# Fitting an antibody to a Flavobacterium lipocalin-like protein

This site poses a problem of mixed chemistry: nonpolar side chains and exposed backbone lie among acidic residues, across strands, loops and a helical stretch. A binder must cover the greasy patches without stranding polar groups. The target is a lipocalin-like protein from Flavobacterium, possibly one domain of it, and the binder is an antibody Fv.

Target sequence: MKKLSILFLSVLALGLSTSSCSSDDDNEGTLEGKWELTEVGVGYDGKEAVGPVQNEGGCKTEIAEYLQDGKFTDTYSEYTNDKCNTSSETGTWTKDGSKITRKYTGDDETEVLEVLELTGSRLKTKITYTESGVTLSTISVYKKI

Starting design: VH: DVQLKQSGPGLVQPSQSLSITCTVSGFTDYLVGYHWVRQSPGKGLEWLGVIGELDFTLYNAAFISRLTISKDNSKSQVFFKMNSLQANDTGIYYCGRRYFYSPRNYWGQGTSVTVSS VL: DIQMTQTTSSLSASLGDRVTISCRASQDISKYLNWYQQKPDGTVKLLIYYTSRLYSGVPSRFSGSGSGTDYSLTISNLEQEDIATYFCQQDRFLRWTFGGGTKLEIK

The predicted pose of the binder on its target:
């Protein structure tokens, strides 16, 4: 999502982390489908703060759709000028192991997400960014719809 | 709407410390960064540092030796303390709030600071 | 660090004019460019964020454009209350940087 990348996602994240999540063969799902954003978070210094997405103005929550043909659509709303302004963006995606790479139509840069959890109902991803010795992660949690 | 209200002294003597409290009210209180910026006479706006979620901090290198930014989430307050003020530290000091997941910013009203002997 | 340059430090225009203020970044900032208004009393207000999005309560005579390294703020139909200094600022990175400002005066 472009607005989630405004501060931290415009720079390629260094890899990371984590594997502390145990590998989980019994709960593995497929990425293809529609996913509604339910939680967002920040990772720093080995810690996480994750909580419900805050929808300023009561605006609709982001929906990300990953299609079988490698296309994706990201629909989100932003509260500006005292109203909800909905945007929809499209692009392409690939997945290699726990790494999702997305490229928005008309954008030269790619966005790399690390999959922390993917089940039939839940997708948790992070993007890691380092600037001046400070390493942060942005975390997104979706439910399948 | 989100509002930021600043408090702190307007007149400071050389070598003293400046303390400003930024109190935040409004819609949302987490997953944000609090930035501090000043405007000096004869200069434009100058970024001083940020404190964010999980208390990460980053400072302008020119200020890191004398600046501390901290916060108290239970009171929705962010604290700015700068030591060893000199005349060229005179200016207007602002706190700003930026969501990690939106480009929107909110600004305090500013604290006018004069450093005189 | 990313340098933000506003080569015009002062600009005079007449009421009703269309005024354009330029800003250049030292590297690509991917439209993470904001415009601020500082009134003579020192009050700073966000006008435009992410290149072209108007902040709540900002008159529609303000608009922004640009991409890459080159950005501009346009004020159509200049009004007396628009007397101010205008700053550009990038927030693509954690370290924010500001332009030097452009002071707008009425002839």
């Amino acid at each position: 999502m472009k607005k989630l990348s405004i501060l931290f996602l415009s720079v390629l994240a260094l890899g990371l982390s984590t594997s502390s999540c145990s590998s989980d063969d019994d709960n593995e799902g497929t990425l293809e489908g529609k996913w509604e954003l339910t939680e967002v978070g920040v990772g720093y210094d080995g810690k996480e703060a994750v909580g419900p997405v805050q929808n300023e103005g009561g605006c609709k929550t982001e929906i990300a759709e990953y299609l079988q043909d490698g296309k994706f659509t990201d629909t989100y709303s932003e509260y500006t000028n005292d109203k909800c302004n909905t945007s929809s963006e499209t692009g392409t995606w690939t997945k290699d192991g726990s790494k999702i790479t997305r490229k928005y139509t008309g954008d030269d840069e790619t966005e790399v997400l690390e999959v922390l959890e993917l089940t039939g109902s839940r997708l948790k991803t992070k993007i890691t960014y380092t600037e001046s010795g400070v390493t942060l992660s942005t975390i997104s949690v979706y439910k399948k719809i | 709407d989100v509002q930021l209200k600043q408090s702190g002294p307007g007149l400071v003597q050389p070598s003293q410390s400046l303390s400003i409290t930024c109190t935040v009210s409004g819609f949302t209180d987490y997953l944000v960064g609090y930035h501090w910026v000043r405007q000096s006479p004869g200069k434009g706006l100058e970024w001083l540092g940020v404190i964010g979620e999980l208390d990460f901090t980053l400072y302008n290198a020119a200020f890191i030796s004398r600046l501390t930014i901290s916060k108290d989430n239970s009171k929705s307050q962010v604290f700015f303390k700068m030591n060893s003020l000199q005349a060229n530290d005179t200016g207007i000091y602002y706190c700003g709030r930026r969501y990690f997941y939106s480009p929107r910013n909110y600004w305090g009203q500013g604290t006018s600071v004069t450093v005189s002997s | 660090d990313i340098q933000m340059t506003q080569t015009t430090s002062s600009l005079s225009a007449s009421l009703g004019d269309r005024v354009t203020i330029s800003c250049r970044a030292s590297q690509d900032i991917s439209k993470y460019l904001n415009w601020y208004q500082q009134k003579p009393d020192g009050t700073v207000k966000l006008l435009i964020y992410y290149t072209s999005r108007l902040y709540s309560g900002v008159p529609s005579r303000f608009s922004g454009s640009g991409s890459g390294t080159d950005y501009s703020l346009t004020i159509s139909n200049l009004e007396q209350e628009d007397i101010a200094t205008y700053f550009c600022q990038q927030d693509r990175f954690l370290r924010w940087t500001f332009g030097g400002g452009t002071k707008l005066e009425i002839k």

Every structure and binding outcome here comes from computation, not experiment. Numbering runs sequentially along each chain. Antibody residues are marked heavy or light, and all others belong to the target. Each design is compared with the template, the best design so far.

## Design 1: heavy E53L, light L94Y

Heavy Glu53 lies against Val42 and Ala49. Light Leu94 contacts Leu7, Phe8, Tyr129, Glu131 and Leu136, and its backbone hydrogen-bonds to Glu131.

Predicted affinity is lower. Heavy Leu53 touches Val11 and Val42, but light Tyr94 keeps only Leu136. The antibody shifts, and light Arg95 loses its backbone bond to Glu131. Tyrosine may fit poorly, though either mutation could be responsible.

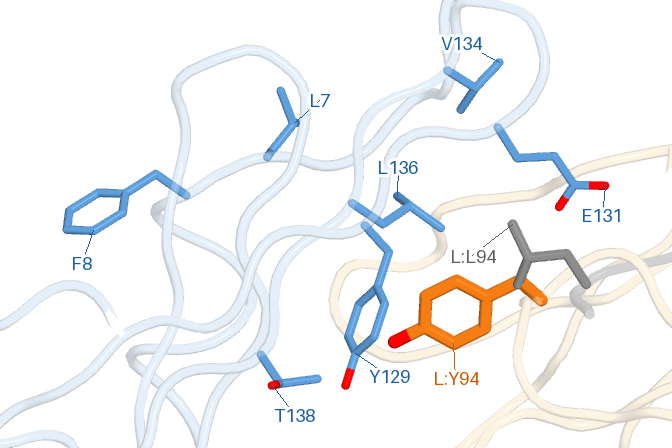
Light L94Y near Tyr129, Glu131 and Leu136, with the old side chain gray, the new one orange and target residues blue. Only one of the repeated predictions is pictured each time, with dashes for its possible hydrogen bonds; the discussion ignores those that don't recur across predictions.

## Design 2: light L54F, light L94P

Light Leu54 grazes Thr80, while light Leu94 holds its nonpolar cluster and Glu131.

Computed binding stays about level. Light Phe54 finds no steady partner, and light Pro94, lacking a backbone NH, only brushes Glu131 and Leu136. Light Arg95 also loses its backbone bond. New contacts elsewhere, with Leu4, Ile6 and Asn81, may compensate.

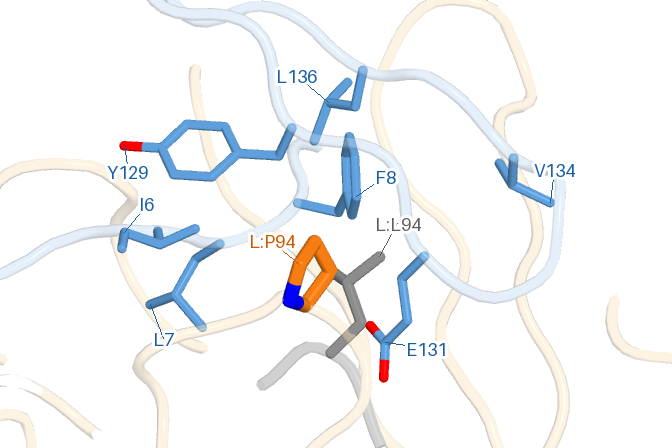
Light L94P with Leu7, Phe8, Glu131 and Leu136.

## Design 3: heavy D55E, heavy R98W

Heavy Asp55 just reaches Tyr44, and heavy Arg98 skims Ile6 and Leu7.

The modelled interface holds steady. Heavy Glu55 remains marginal and heavy Trp98 makes no lasting contact, so the large ring apparently adds no useful packing.

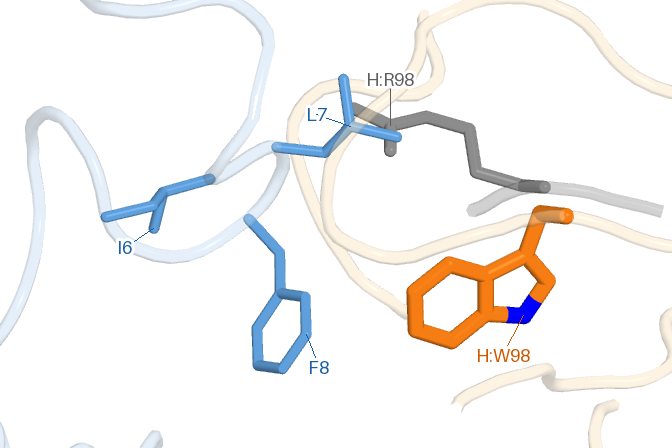
Heavy R98W with Ile6, Leu7 and Phe8.

## Design 4: heavy F56Y, heavy L58D

Heavy Phe56 rests on Tyr44 and Leu136, and heavy Leu58 on Val134.

Computed binding goes down. Both replacements keep those partners, but light Leu94 loses Tyr129 and light Arg95 its backbone bond to Glu131. Placing a carboxylate against valine probably carries a desolvation cost, although the added hydroxyl could also contribute.

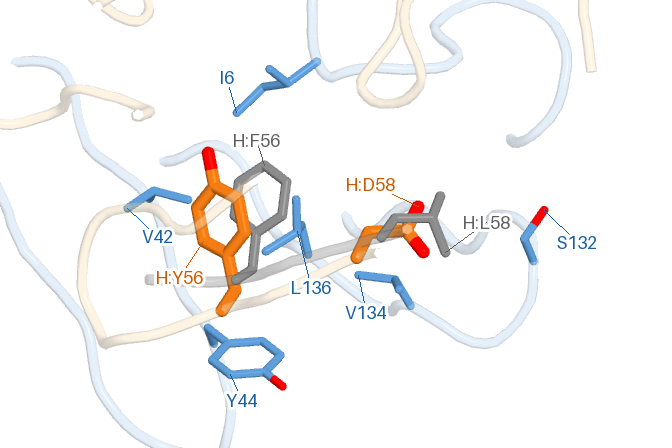
Heavy F56Y and L58D with Tyr44, Val134 and Leu136.

## Design 5: heavy F100T

Heavy Phe100, in CDR-H3, contacts Leu7, Phe8 and Val42.

Predicted affinity is essentially unchanged. Heavy Thr100 only grazes Ile6, Phe8 and Leu9, while heavy Phe27 and heavy Tyr99 settle against Gln54. The ring seems dispensable, perhaps because these contacts offset its loss.

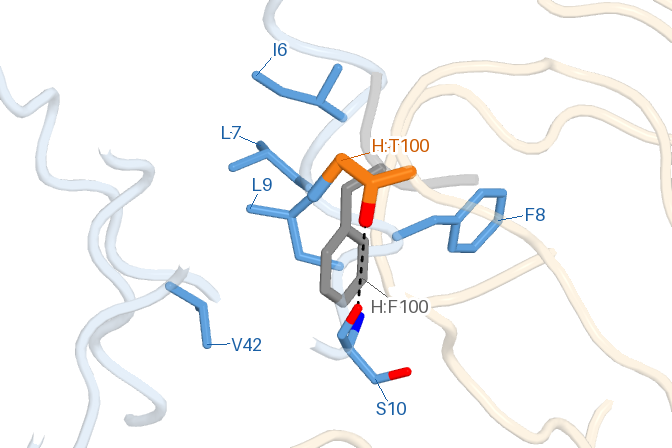
Heavy F100T with Leu7, Phe8 and Val42.

## Design 6: light Y55K, light R95P

Light Tyr55 has no steady partner. Light Arg95 lies against Glu131, binds it through the backbone and hydrogen-bonds to Ser132.

The modelled interface deteriorates. Neither new residue engages the target, the antibody moves, and light Leu94 loses Tyr129 and its bond to Glu131. Proline cannot donate hydrogen bonds, making it the likelier cause.

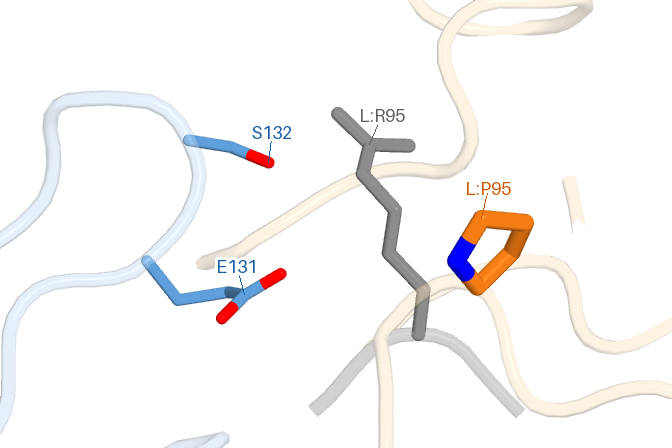
Light R95P with Glu131 and Ser132.

## Design 7: light L94N

This mutation replaces the leucine that contacts Leu7, Phe8, Tyr129, Glu131 and Leu136.

There is little change in computed binding. Light Asn94 gives up the packing but keeps the backbone bond to Glu131 and adds another hydrogen bond to it. Polar contact can apparently substitute for nonpolar contact here.

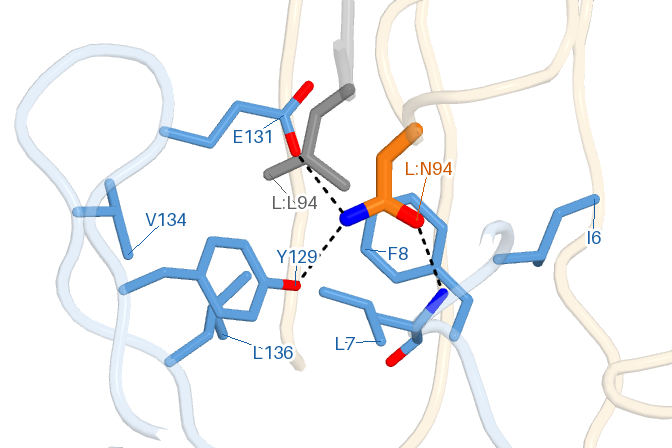
Light L94N with Tyr129, Glu131 and Leu136.

## Design 8: heavy R104Y

Heavy Arg104 forms a salt bridge with Glu56.

Predicted affinity remains about the same. The antibody repositions, heavy Tyr104 meets Glu78, and light Arg53 loses its own salt bridge to that glutamate. These ion pairs may contribute little, or new packing on Gln54 and Thr138 may replace them.

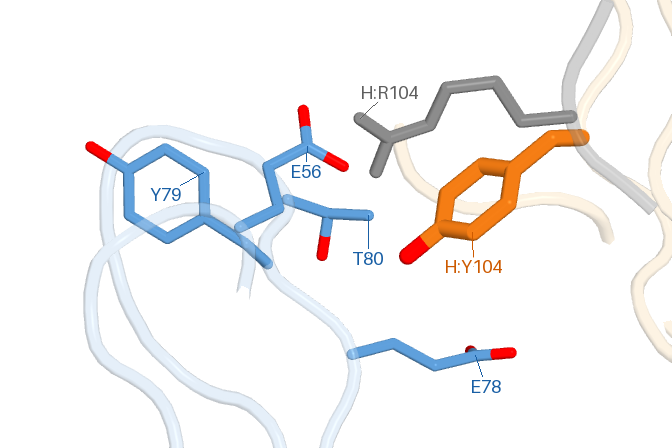
Heavy R104Y with Glu56 and Glu78.

## Design 9: light Y32Q

Light Tyr32 leans on Ile6.

The modelled interface is much as before. Light Gln32 keeps the contact, suggesting that it needs no aromatic ring. The starting design is still the template.

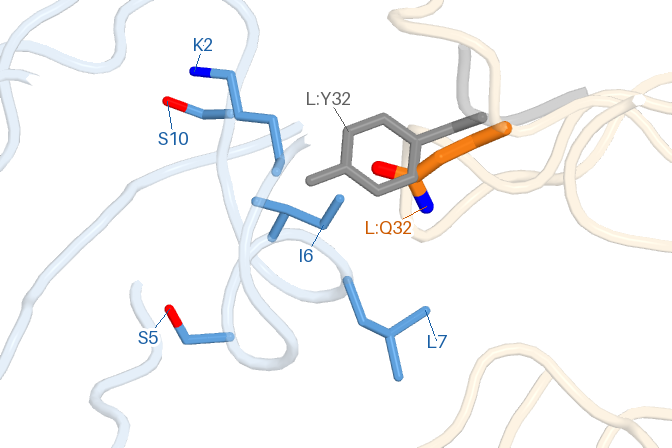
Light Y32Q with Ser5, Ile6 and Leu7.

## Design 10: heavy Y101F

Heavy Tyr101 contacts Leu4, Val40 and Thr138, and hydrogen-bonds to the backbones of Gly41 and Ile139.

Predicted affinity is higher, and this becomes the template. Without the hydroxyl, heavy Phe101 loses those bonds and Leu4, but lies across Val40, Gly41, Val42 and Thr138. A buried hydroxyl must repay the cost of leaving water, and this strand surface probably suits a plain ring better.

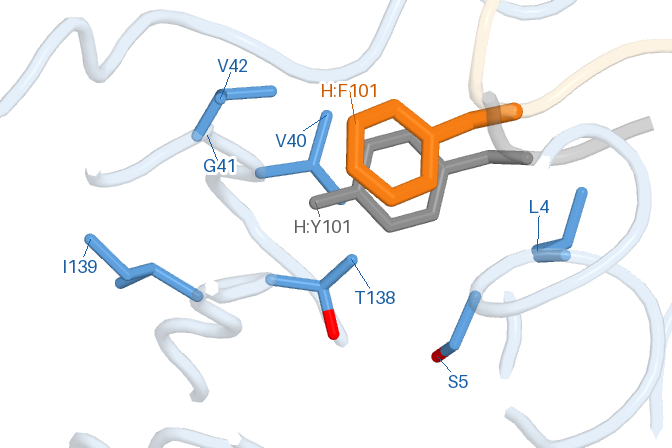
Heavy Y101F with Val40, Gly41, Val42 and Thr138.

## Design 11: heavy S102G, light Y32N

In this template, heavy Ser102 brushes Leu7, and light Tyr32 only skims Lys2 and Ile6.

Computed binding goes up, and both mutations are carried forward. Heavy Gly102 grazes Leu4 and light Asn32 grazes Leu9. Light Phe93 gains Val11, while heavy Arg104 loses its salt bridge. These contacts do not explain the gain, though glycine might let CDR-H3 settle differently.

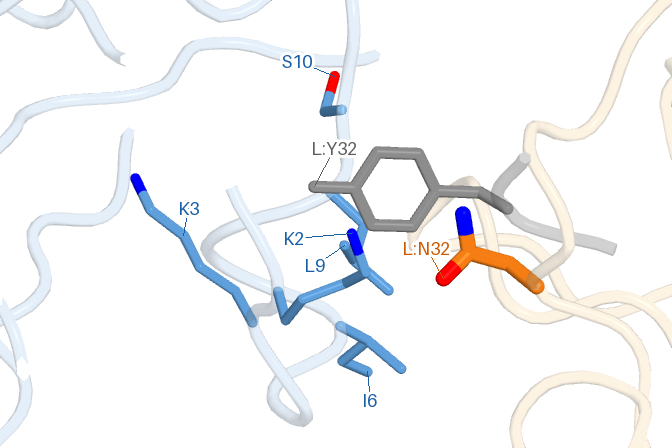
Light Y32N with Lys2, Ile6 and Leu9.

## Design 12: heavy V32A, heavy F100T

Heavy Val32 has no steady target contact, and heavy Phe100 now rests only on Val42.

The modelled interface improves, so both mutations enter the template. Heavy Ala32 still makes no contact, but the backbone of heavy Thr100 hydrogen-bonds to Ser5. Heavy Asp29 gains a bond to Gln54, and heavy Leu58 reaches Ser132. Since F100T alone was neutral earlier, the gain may depend on V32A or on the intervening mutations.

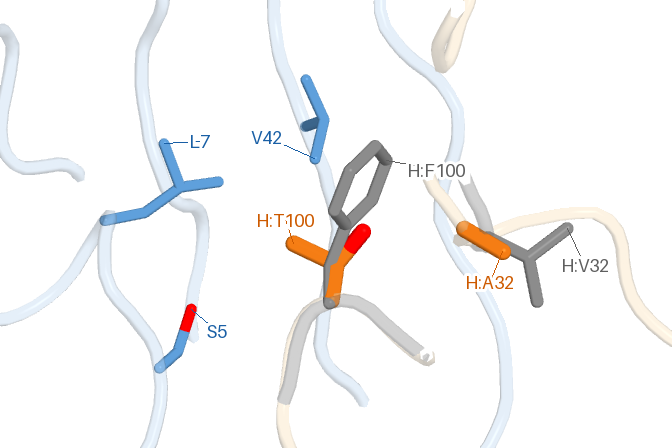
Heavy F100T and V32A with Ser5, Leu7 and Val42.

## Design 13: light S52D, light F93S

Light Ser52 lacks a steady partner, while light Phe93 lies against Glu131.

Predicted affinity is lower, and the template stands. Light Asp52 finds no partner, and light Ser93 hydrogen-bonds to Glu131. The antibody shifts, however, breaking the bond from heavy Asp29 to Gln54 and the backbone bond from light Arg95 to Glu131. The ring may have braced CDR-L3, or the added charge may be unwelcome.

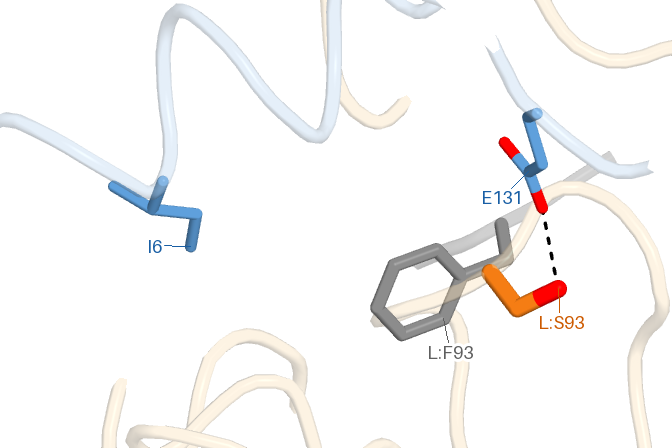
Light F93S with Ile6 and Glu131.

## Design 14: heavy Y99T, light R92I

Heavy Tyr99 rests on Gln54. Light Arg92 lies against Ile6 and hydrogen-bonds to its backbone.

Computed binding goes down sharply, and neither mutation is kept. Heavy Thr99 loses contact, and light Ile92 merely brushes Met1. As the antibody shifts, heavy Asp29 releases Gln54 and heavy Leu31 leaves Gly41. The shorter, branched side chains probably cannot reach the old partners, though their separate effects are unknown.

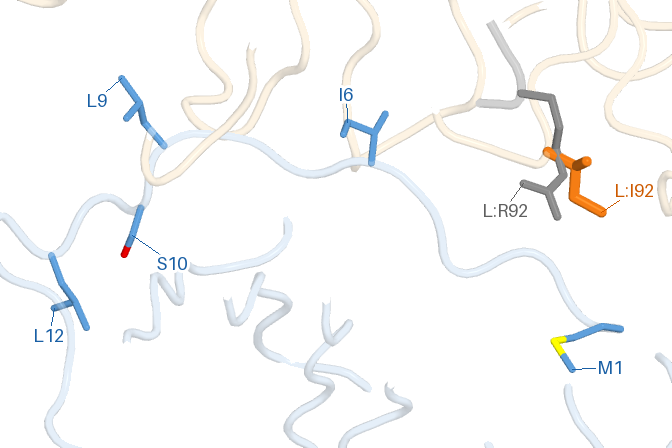
Light R92I with Met1, Ile6 and Leu9.

## What the target wants

Design 12 is the best overall, with far higher predicted affinity than the start and a confidently modelled interface. It carries heavy V32A, F100T, Y101F and S102G, plus light Y32N.

Final design: VH: DVQLKQSGPGLVQPSQSLSITCTVSGFTDYLAGYHWVRQSPGKGLEWLGVIGELDFTLYNAAFISRLTISKDNSKSQVFFKMNSLQANDTGIYYCGRRYTFGPRNYWGQGTSVTVSS VL: DIQMTQTTSSLSASLGDRVTISCRASQDISKNLNWYQQKPDGTVKLLIYYTSRLYSGVPSRFSGSGSGTDYSLTISNLEQEDIATYFCQQDRFLRWTFGGGTKLEIK

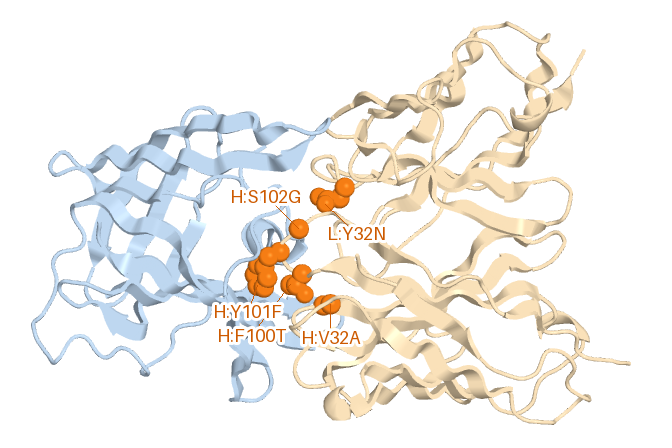
The final complex, with the target pale blue, the binder pale orange and mutated side chains as orange spheres.

The predictions favor nonpolar cover for the strands. The clearest evidence is for phenylalanine at heavy 101, over Val40, Gly41, Val42 and Thr138. Heavy Leu31, Leu54, Phe56 and Leu58 extend that cover toward Tyr44, Ala49, Val134 and Leu136.

Around it, the models favor long side chains and hydrogen bonds: heavy Tyr99 and Asp29 at Gln54, light Arg92 at Ile6, and light Phe93, Leu94 and Arg95 at the Glu131–Ser132 loop. Smaller residues suit heavy 32, 100 and 102 and light 32, at least in combination. Heavy Arg104 and light Arg53 pair with Glu56 and Glu78 in the final model, but these salt bridges appear replaceable.

On the evidence of paired mutations, the predictions argue against an acid at heavy 58, proline at light 95, tyrosine at light 94, and shortening heavy Tyr99, light Arg92 or light Phe93.